# Designing a minibinder for aspartyl-tRNA amidotransferase

The target is aspartyl-tRNA amidotransferase from candidate phyla bacteria.

Target sequence: MQKQRHTNNITPSPMTLQEQLQADMITAMKAKDAERVRVLRNAMSALKNVQIEKGDAFTDDDALASVASQVKQLKDAMTDFQAGGRDDLVAQNMADVAILEAYLPEQLADDVLEKIVAETLTEVGATSPQDMGKAMGAVMKKVQGQADGTRVKDAVMKHLQ

Starting binder sequence: SRKERQIKKLKEAIAKGEYDKTEILFILQENIPDFDILLKYAELLKTNPKKAIEEGIKEIEKQ

Modelled complex:
Amino acid sequence: MQKQRHTNNITPSPMTLQEQLQADMITAMKAKDAERVRVLRNAMSALKNVQIEKGDAFTDDDALASVASQVKQLKDAMTDFQAGGRDDLVAQNMADVAILEAYLPEQLADDVLEKIVAETLTEVGATSPQDMGKAMGAVMKKVQGQADGTRVKDAVMKHLQ
Amino acid sequence: SRKERQIKKLKEAIAKGEYDKTEILFILQENIPDFDILLKYAELLKTNPKKAIEEGIKEIEKQ
């Protein structure tokens, strides 16, 4: 069996994330879904820049990190748009986030994230705020896109205080 | 320019006879905003990648 299909939102595939984004963009064009095309084009462009920077070291995990970073950037910008009274841009970013989050692994519940942070900090011997860089590096590697950097930072800071 | 480097890469694919369809389609979609035109070349790429690139380059140069 070369390929598995599910009736839910999980799509196990031998395709790279880059190939998935491209295929979905073509589908969106056929459906005349201009907003989805725009979001996917932007995602592929950012991913391509990472690929050029890393060259042969580029992996599908790097592509996943690129999409996760774009989601974080969209969410962070919503805070500024809310403060500026730009509900239209908040709504646009919410819609863009929903499209991109479908490509990310299911996000960790807060209690699961806290457990991973506690275990990881013990493993690497991180005990104080001076260890923040080491702690962040280790935890981000463990969660593999299932929690964004802000969530991880907040959980680690809480643990190291 | 980025467009010129991308056109050069497409011409090199023809010269080598080696067609990375994912890379070719990425270049076409970045430079061809019209959905119907891009879909035509995406379909042609499946069956005749040399022709898709040759006509795609002409389309890109019109932009």

All structures and outcomes here are computed predictions rather than laboratory measurements.

## Trial 1

Does Glu23→Asp + Leu25→Asn in the binder strengthen or weaken the predicted complex?

It greatly weakens the predicted complex, so the starting design remains the baseline. In the binder's second helix, Glu23 forms a salt bridge with target Lys48, and Leu25 rests against target Gln22 and Ile26. The variant cannot be placed reliably on the target. A shorter acid may miss the lysine, and polar asparagine may cover the isoleucine poorly.

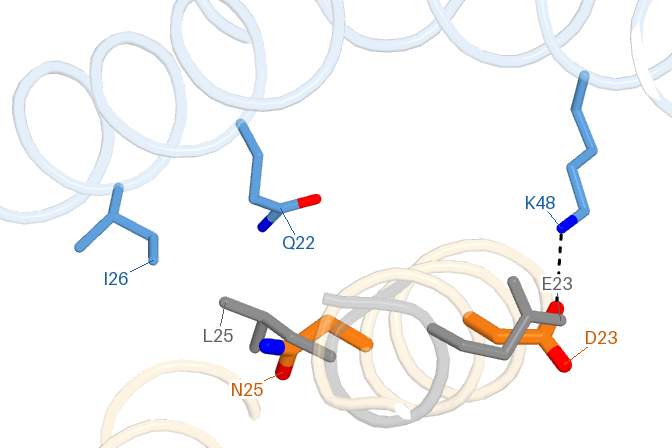
Glu23→Asp + Leu25→Asn near target Gln22, Ile26 and Lys48, with old side chains gray, new ones orange and target residues blue. The close-ups each come from a single predicted structure, whose polar contacts are dashed; the text follows the consensus of the predictions, so the two can differ.

## Trial 2

Is Phe26→Tyr + Glu30→Arg likely to make the binder stickier?

No, it is predicted to be less sticky, and the baseline stays. Binder Tyr26 lies against target Met44 and Lys48, as phenylalanine does, while binder residue 30 only grazes target Ser45 in either form. These similar contacts leave the decline unexplained.

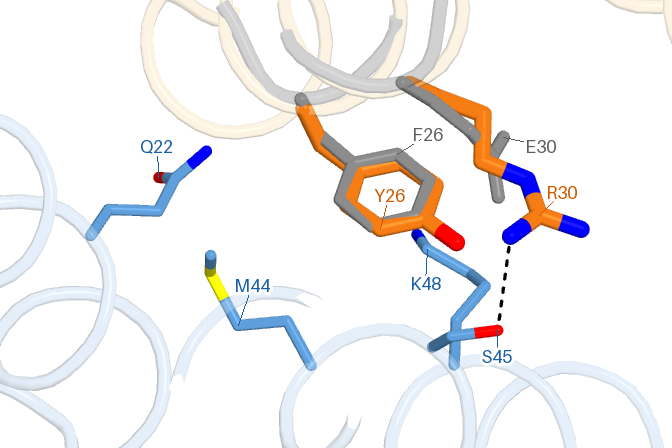
Phe26→Tyr + Glu30→Arg with target Met44, Ser45 and Lys48.

## Trial 3

Does Thr22→Val + Phe26→Gln make this binder stickier in the model?

No, the modelled binder is less sticky, and neither mutation is kept. Binder Val22 retains the backbone hydrogen bond to target Gln22 and adds packing against target Gln18 and Glu19. Binder Gln26 still meets target Met44 and Lys48, but a polar amide may suit their nonpolar portions less well than a hydrophobic side chain.

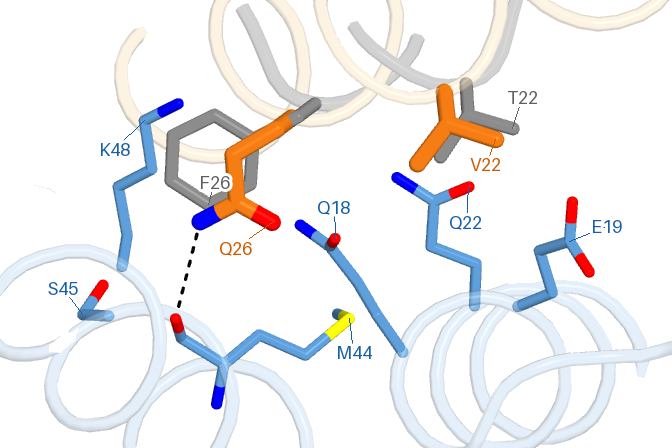
Thr22→Val + Phe26→Gln with target Gln18, Glu19, Gln22, Met44 and Lys48.

## Trial 4

A colleague expects Leu39→Phe + Ile53→Val to bind more poorly than the baseline. Does the prediction agree?

Yes, predicted binding is far poorer, and the pair is dropped. On the binder's third helix, Phe39 touches target Ile26, Met29 and Lys30, just as leucine does. Binder Ala42 gains contact with target Ile26, and binder Lys9 no longer sits near target Lys48. None of this explains the loss. Binder residue 53, on the fourth helix, has no lasting target contact in either form, so any effect there is presumably indirect.

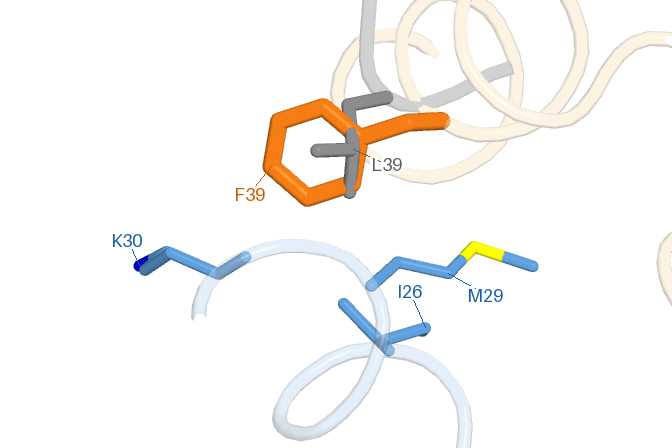
Leu39→Phe with target Ile26, Met29 and Lys30.

## Trial 5

Does Thr22→Ile + Leu39→Phe improve predicted recognition of the target?

No, predicted recognition worsens sharply, and the baseline holds. Binder Thr22 starts with a backbone hydrogen bond to target Gln22, and binder Leu39 with packing against target Ile26, Met29 and Lys30. The variant has no dependable bound arrangement, so the loss cannot be traced to either site.

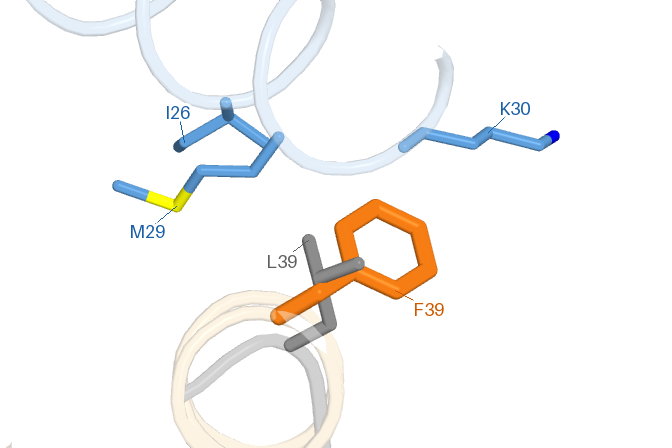
Leu39→Phe beside target Ile26, Met29 and Lys30.

## Trial 6

Will Phe26→Ile + Phe35→Leu let the modelled binder engage the target more strongly?

No, it is expected to engage far less strongly, and both mutations are discarded. In the baseline, binder Phe26 covers target Met44 and Lys48, and binder Phe35 covers target Met29, Ala34 and Val37. With both rings replaced, no convincing complex emerges. The smaller side chains may fit this arrangement poorly, though their separate effects are unknown.

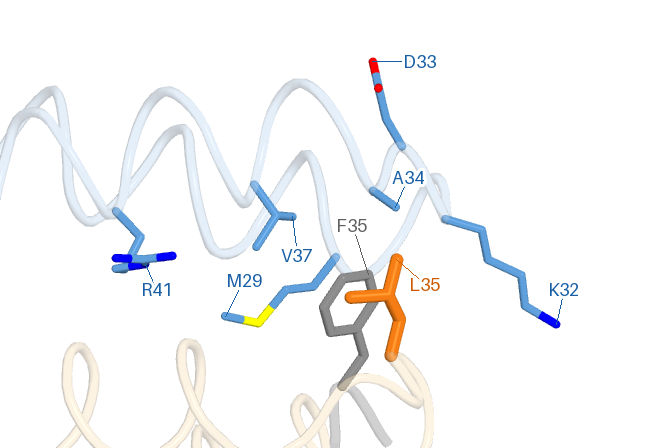
Phe35→Leu with target Met29, Ala34 and Val37.

## Trial 7

Does Leu25→Ile + Phe35→Leu strengthen or weaken the computed complex?

It weakens the computed complex considerably, leaving the baseline in place. Binder residue 25 keeps target Gln22 but loses Ile26, and binder residue 35 keeps target Val37 but loses Met29 and Ala34. Binder Leu39 also parts from target Ile26. Both replacements are hydrophobic, so the thinner packing suggests that shape matters along with chemistry.

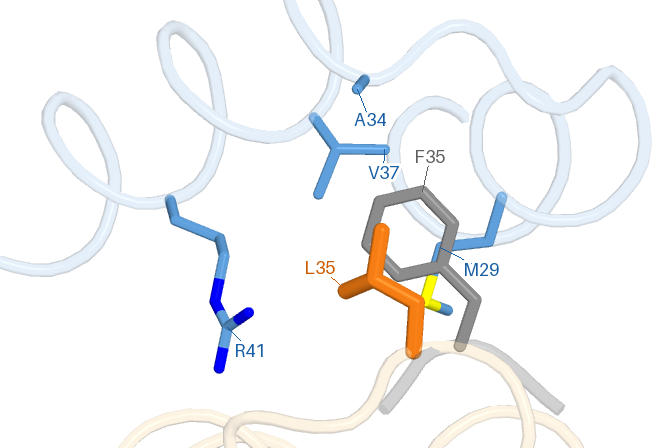
Phe35→Leu beside target Met29, Ala34, Val37 and Arg41.

## Trial 8

Is Phe26→Leu + Leu39→Phe likely to make the binder stickier?

Yes, it is predicted to be stickier, and this variant becomes the baseline. The binder shifts on the target. Its Leu26 meets target Arg41 and Met44, where phenylalanine meets Met44 and Lys48, while its Phe39 keeps target Ile26, Met29 and Lys30.

The salt bridge to target Lys48 passes from binder Glu23 to binder Asp20, and binder Lys9 no longer sits near that like charge. Binder Thr22 exchanges its backbone hydrogen bond to target Gln22 for one through the side chain, and binder Leu25 gains target Met25. Since Phe39 also appears in two much poorer variants, the benefit may depend on this combination and its altered seating.

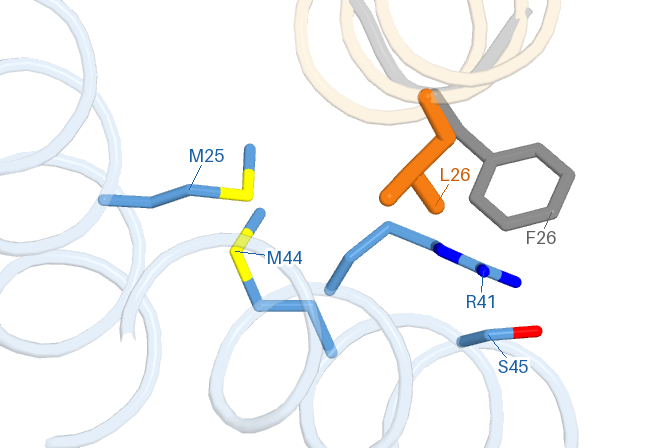
Phe26→Leu with target Met25, Arg41 and Met44, the old binder overlaid on the new pose.

## Trial 9

Does Lys9→Ala + Gln29→Ala make this binder stickier in the model?

Yes, the modelled binder is stickier, and both mutations join the baseline. Binder residue 9, on the first helix, has no persistent target contact before or after. Binder Gln29 touches target Met29, Val37 and Arg41 and hydrogen-bonds to that arginine, whereas alanine keeps only the packing against Arg41. Binder Leu25 also loses a contact with target Met29. These losses do not explain the gain, and neither mutation can be credited alone.

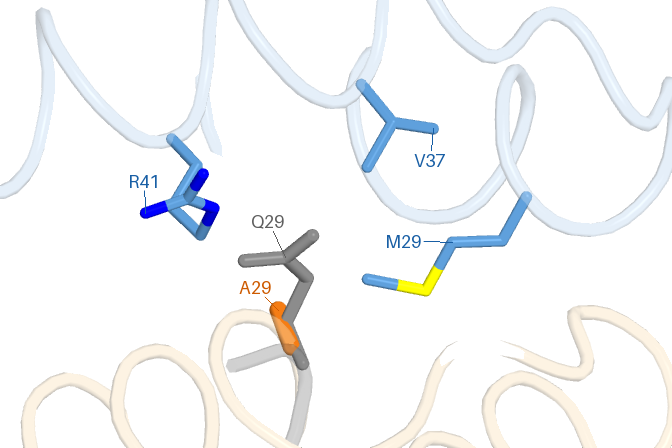
Gln29→Ala with target Met29, Val37 and Arg41.

## Trial 10

Is it true, as a colleague suspects, that Thr22→Asn + Phe39→Glu lowers predicted binding?

Yes, predicted binding falls steeply, so the baseline is unchanged. Binder Thr22 hydrogen-bonds to target Gln22, and binder Phe39 lies across target Ile26, Met29 and Lys30. The variant's position on the target is uncertain. Putting a charged glutamate against isoleucine and methionine is plausibly costly, even with a lysine nearby, and asparagine may disturb the hydrogen bond.

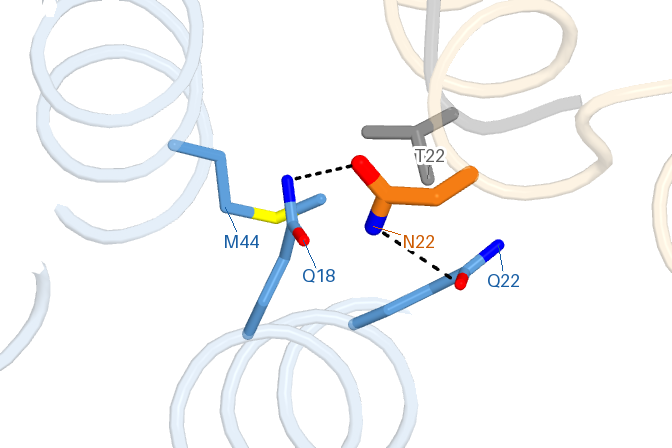
Thr22→Asn with target Gln18, Gln22 and Met44.

## Trial 11

Does Leu25→Pro + Leu26→Phe confer better computed recognition of the target?

No, computed recognition is much worse, and both leucines stay. Binder Leu25 nestles against target Gln22, Met25 and Ile26, and binder Leu26 against target Arg41 and Met44. No trustworthy placement is found for the variant. Proline lacks the backbone hydrogen that a helix needs and may distort this one, while restoring Phe26 may oppose the shifted seating.

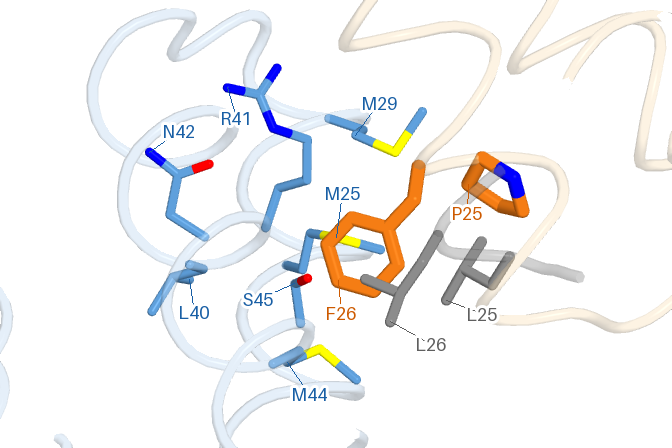
Leu25→Pro + Leu26→Phe with target Met25, Met29, Arg41 and Met44.

## Trial 12

Will Ala29→Gly + Glu30→Ile let the modelled binder engage more strongly?

No, predicted engagement is far weaker, and the baseline stands. Binder Ala29 and Glu30 both lean on target Arg41, but the variant yields no reliable complex. Glycine may loosen the binder's second helix, and isoleucine removes a negative charge that could complement the arginine.

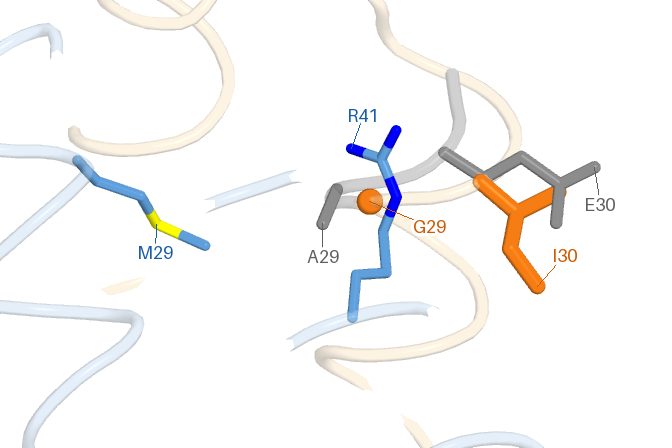
Ala29→Gly + Glu30→Ile with target Met29 and Arg41.

## Trial 13

Does Ala29→Lys + Asp36→Tyr strengthen or weaken the predicted complex?

It severely weakens the predicted complex, and neither mutation carries forward. Binder Ala29 sits against target Arg41, and binder Asp36 forms a salt bridge with Lys32 in a target loop. The variant cannot be positioned with confidence. Adding a positive charge and removing a negative one probably both suit this basic surface poorly.

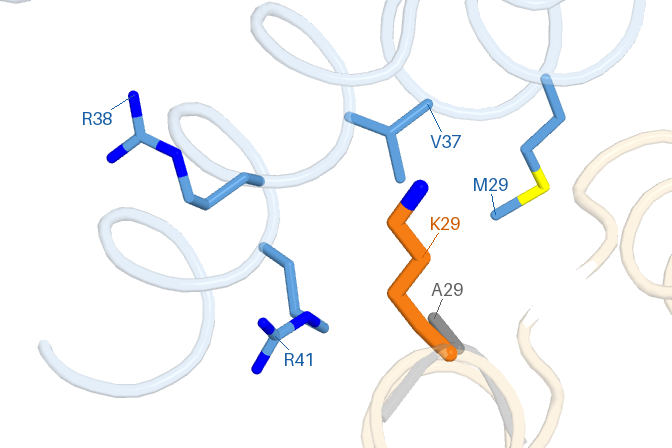
Ala29→Lys with target Val37, Arg38 and Arg41, the variant overlaid on the baseline pose.

## Trial 14

Is Glu30→Asp + Phe35→Leu likely to make the binder stickier?

No, predicted stickiness is about the same, so the baseline is retained. Binder Asp30 forms a salt bridge with target Arg41, where glutamate simply packs. Binder Leu35 preserves the ring's contacts with target Lys32, Ala34 and Val37. Leucine may be adequate in this seating, in contrast to its lost contacts in trial 7, or the new salt bridge may offset a cost.

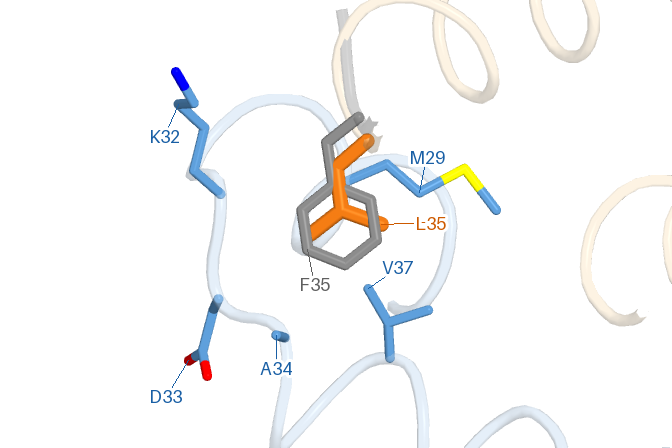
Phe35→Leu with target Lys32, Ala34 and Val37.

## Trial 15

A colleague thinks Asp20→Asn + Phe35→Gln will bind more poorly than the baseline. Does the model bear this out?

Yes, modelled binding is much poorer, and the pair is set aside. Neutralizing Asp20, in a binder loop, removes its salt bridge to target Lys48 and leaves it without a stable partner. Binder residue 35 trades packing against target Lys32, Ala34 and Val37 for hydrogen bonds to the backbone of target Ala34 and Arg38, plus packing against that arginine. Binder Ala29 gains a backbone hydrogen bond to target Arg41. The new bonds apparently cannot repay the lost charge pair and hydrophobic cover.

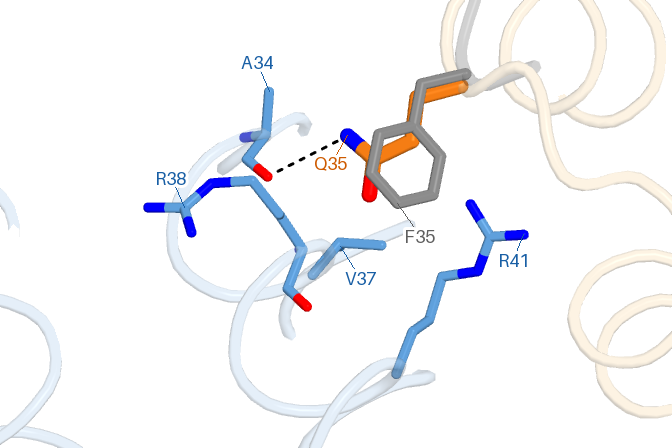
Phe35→Gln with target Ala34, Val37 and Arg38, the old binder overlaid on the new pose.

## Trial 16

Does Leu38→Phe + Glu43→Thr improve predicted recognition?

No, predicted recognition deteriorates greatly, and the baseline stays. On the binder's third helix, Leu38 presses against target Met29, while Glu43 only brushes target Ile26. The variant has no well-defined binding position. A bulkier ring may crowd the methionine, or threonine may destabilize the helix.

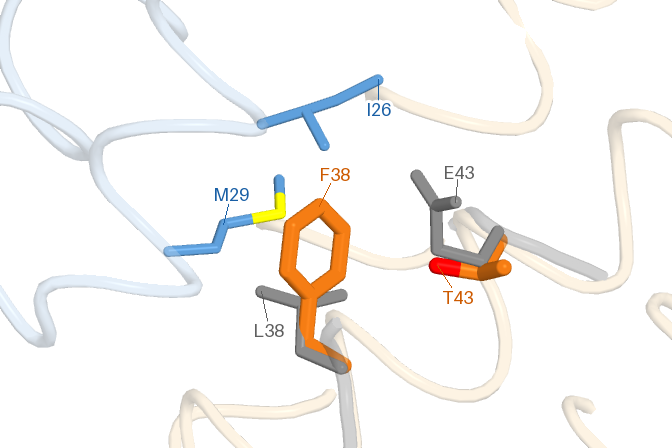
Leu38→Phe + Glu43→Thr with target Ile26 and Met29, the variant overlaid on the baseline pose.

## Trial 17

Will Leu25→Ala + Leu26→Glu let the modelled binder engage the target more strongly?

No, it is expected to engage far less strongly, so the leucines remain. Together they cover target Gln22, Met25, Ile26, Arg41 and Met44, and without them the model finds no credible fit. Alanine probably leaves a gap, and any attraction between glutamate and target Arg41 seems insufficient to replace the nonpolar packing.

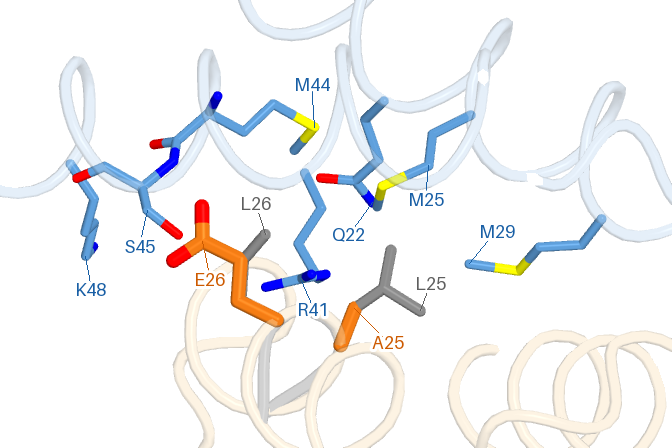
Leu25→Ala + Leu26→Glu with target Gln22, Met25, Arg41 and Met44, the variant overlaid on the baseline pose.

## Trial 18

Does Ala29→Gln + Phe39→Leu strengthen or weaken the computed complex?

It weakens the computed complex by a wide margin, and neither reversion is adopted. Binder Gln29 regains contact with target Val37 and a hydrogen bond to target Arg41, and binder Phe35 picks up target Met29. However, binder Leu39 reaches only target Met29 and Lys30, and both it and binder Leu25 lose target Ile26. Uncovering that isoleucine may outweigh the gains, although the two mutations' effects cannot be separated.

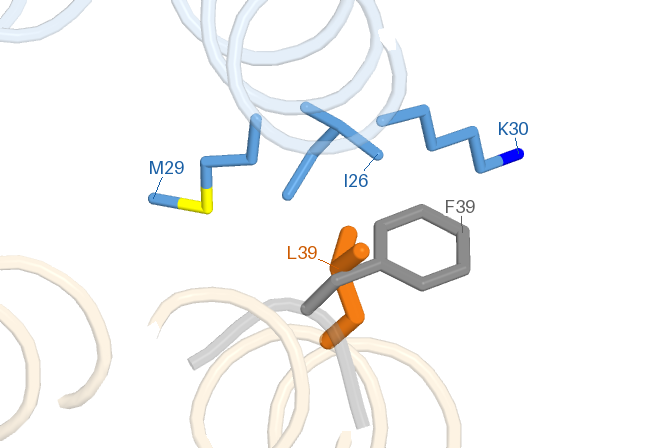
Phe39→Leu with target Ile26, Met29 and Lys30.

## What the predictions favor

The best design comes from trial 9 and carries Lys9→Ala + Phe26→Leu + Gln29→Ala + Leu39→Phe. It is predicted to bind far better than the starting design, with a confidently modelled interface.

Final binder sequence: SRKERQIKALKEAIAKGEYDKTEILLILAENIPDFDILFKYAELLKTNPKKAIEEGIKEIEKQ

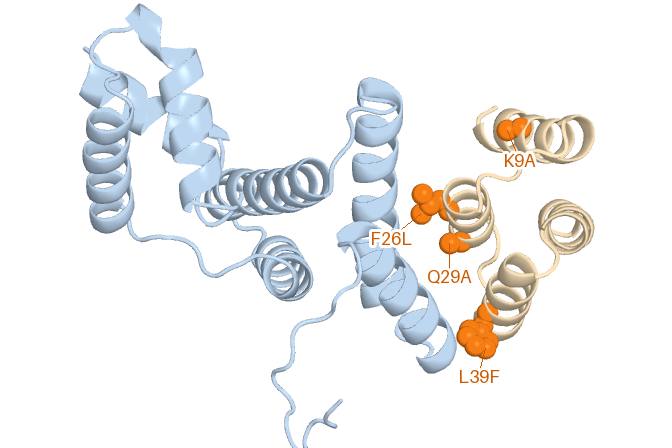
The whole final complex, with the target pale blue, the binder pale orange and side chains that differ from the start as orange spheres.

The predictions favor a hydrophobic face across the binder's second and third helices. Binder Leu25, Leu38, Phe39 and Ala42 cover the target helix bearing Met25, Ile26 and Met29. Binder Leu26 meets target Arg41 and Met44, and binder Phe35 meets target Lys32, Ala34 and Val37. Leu26 and Phe39 are favored as a pair, while Leu35 is tolerated only in the later design, alongside Asp30.

Around this face, the models favor acids opposite the target's lysines, with binder Asp20 at target Lys48 and binder Asp36 at target Lys32. Binder Thr22 supplies a hydrogen bond to target Gln22. Beside target Arg41, the preferred binder has a small, helix-friendly alanine at 29 and either acid at 30.

The changes to avoid are polar residues at binder positions 25, 26, 35 and 39, proline or glycine in the second helix, extra bulk at 38, positive charge at 29 and loss of the flanking acids. Each warning is inferred from paired mutations. Overall, the predictions favor well-fitted nonpolar packing bordered by complementary charges over extra hydrogen bonds gained at its expense.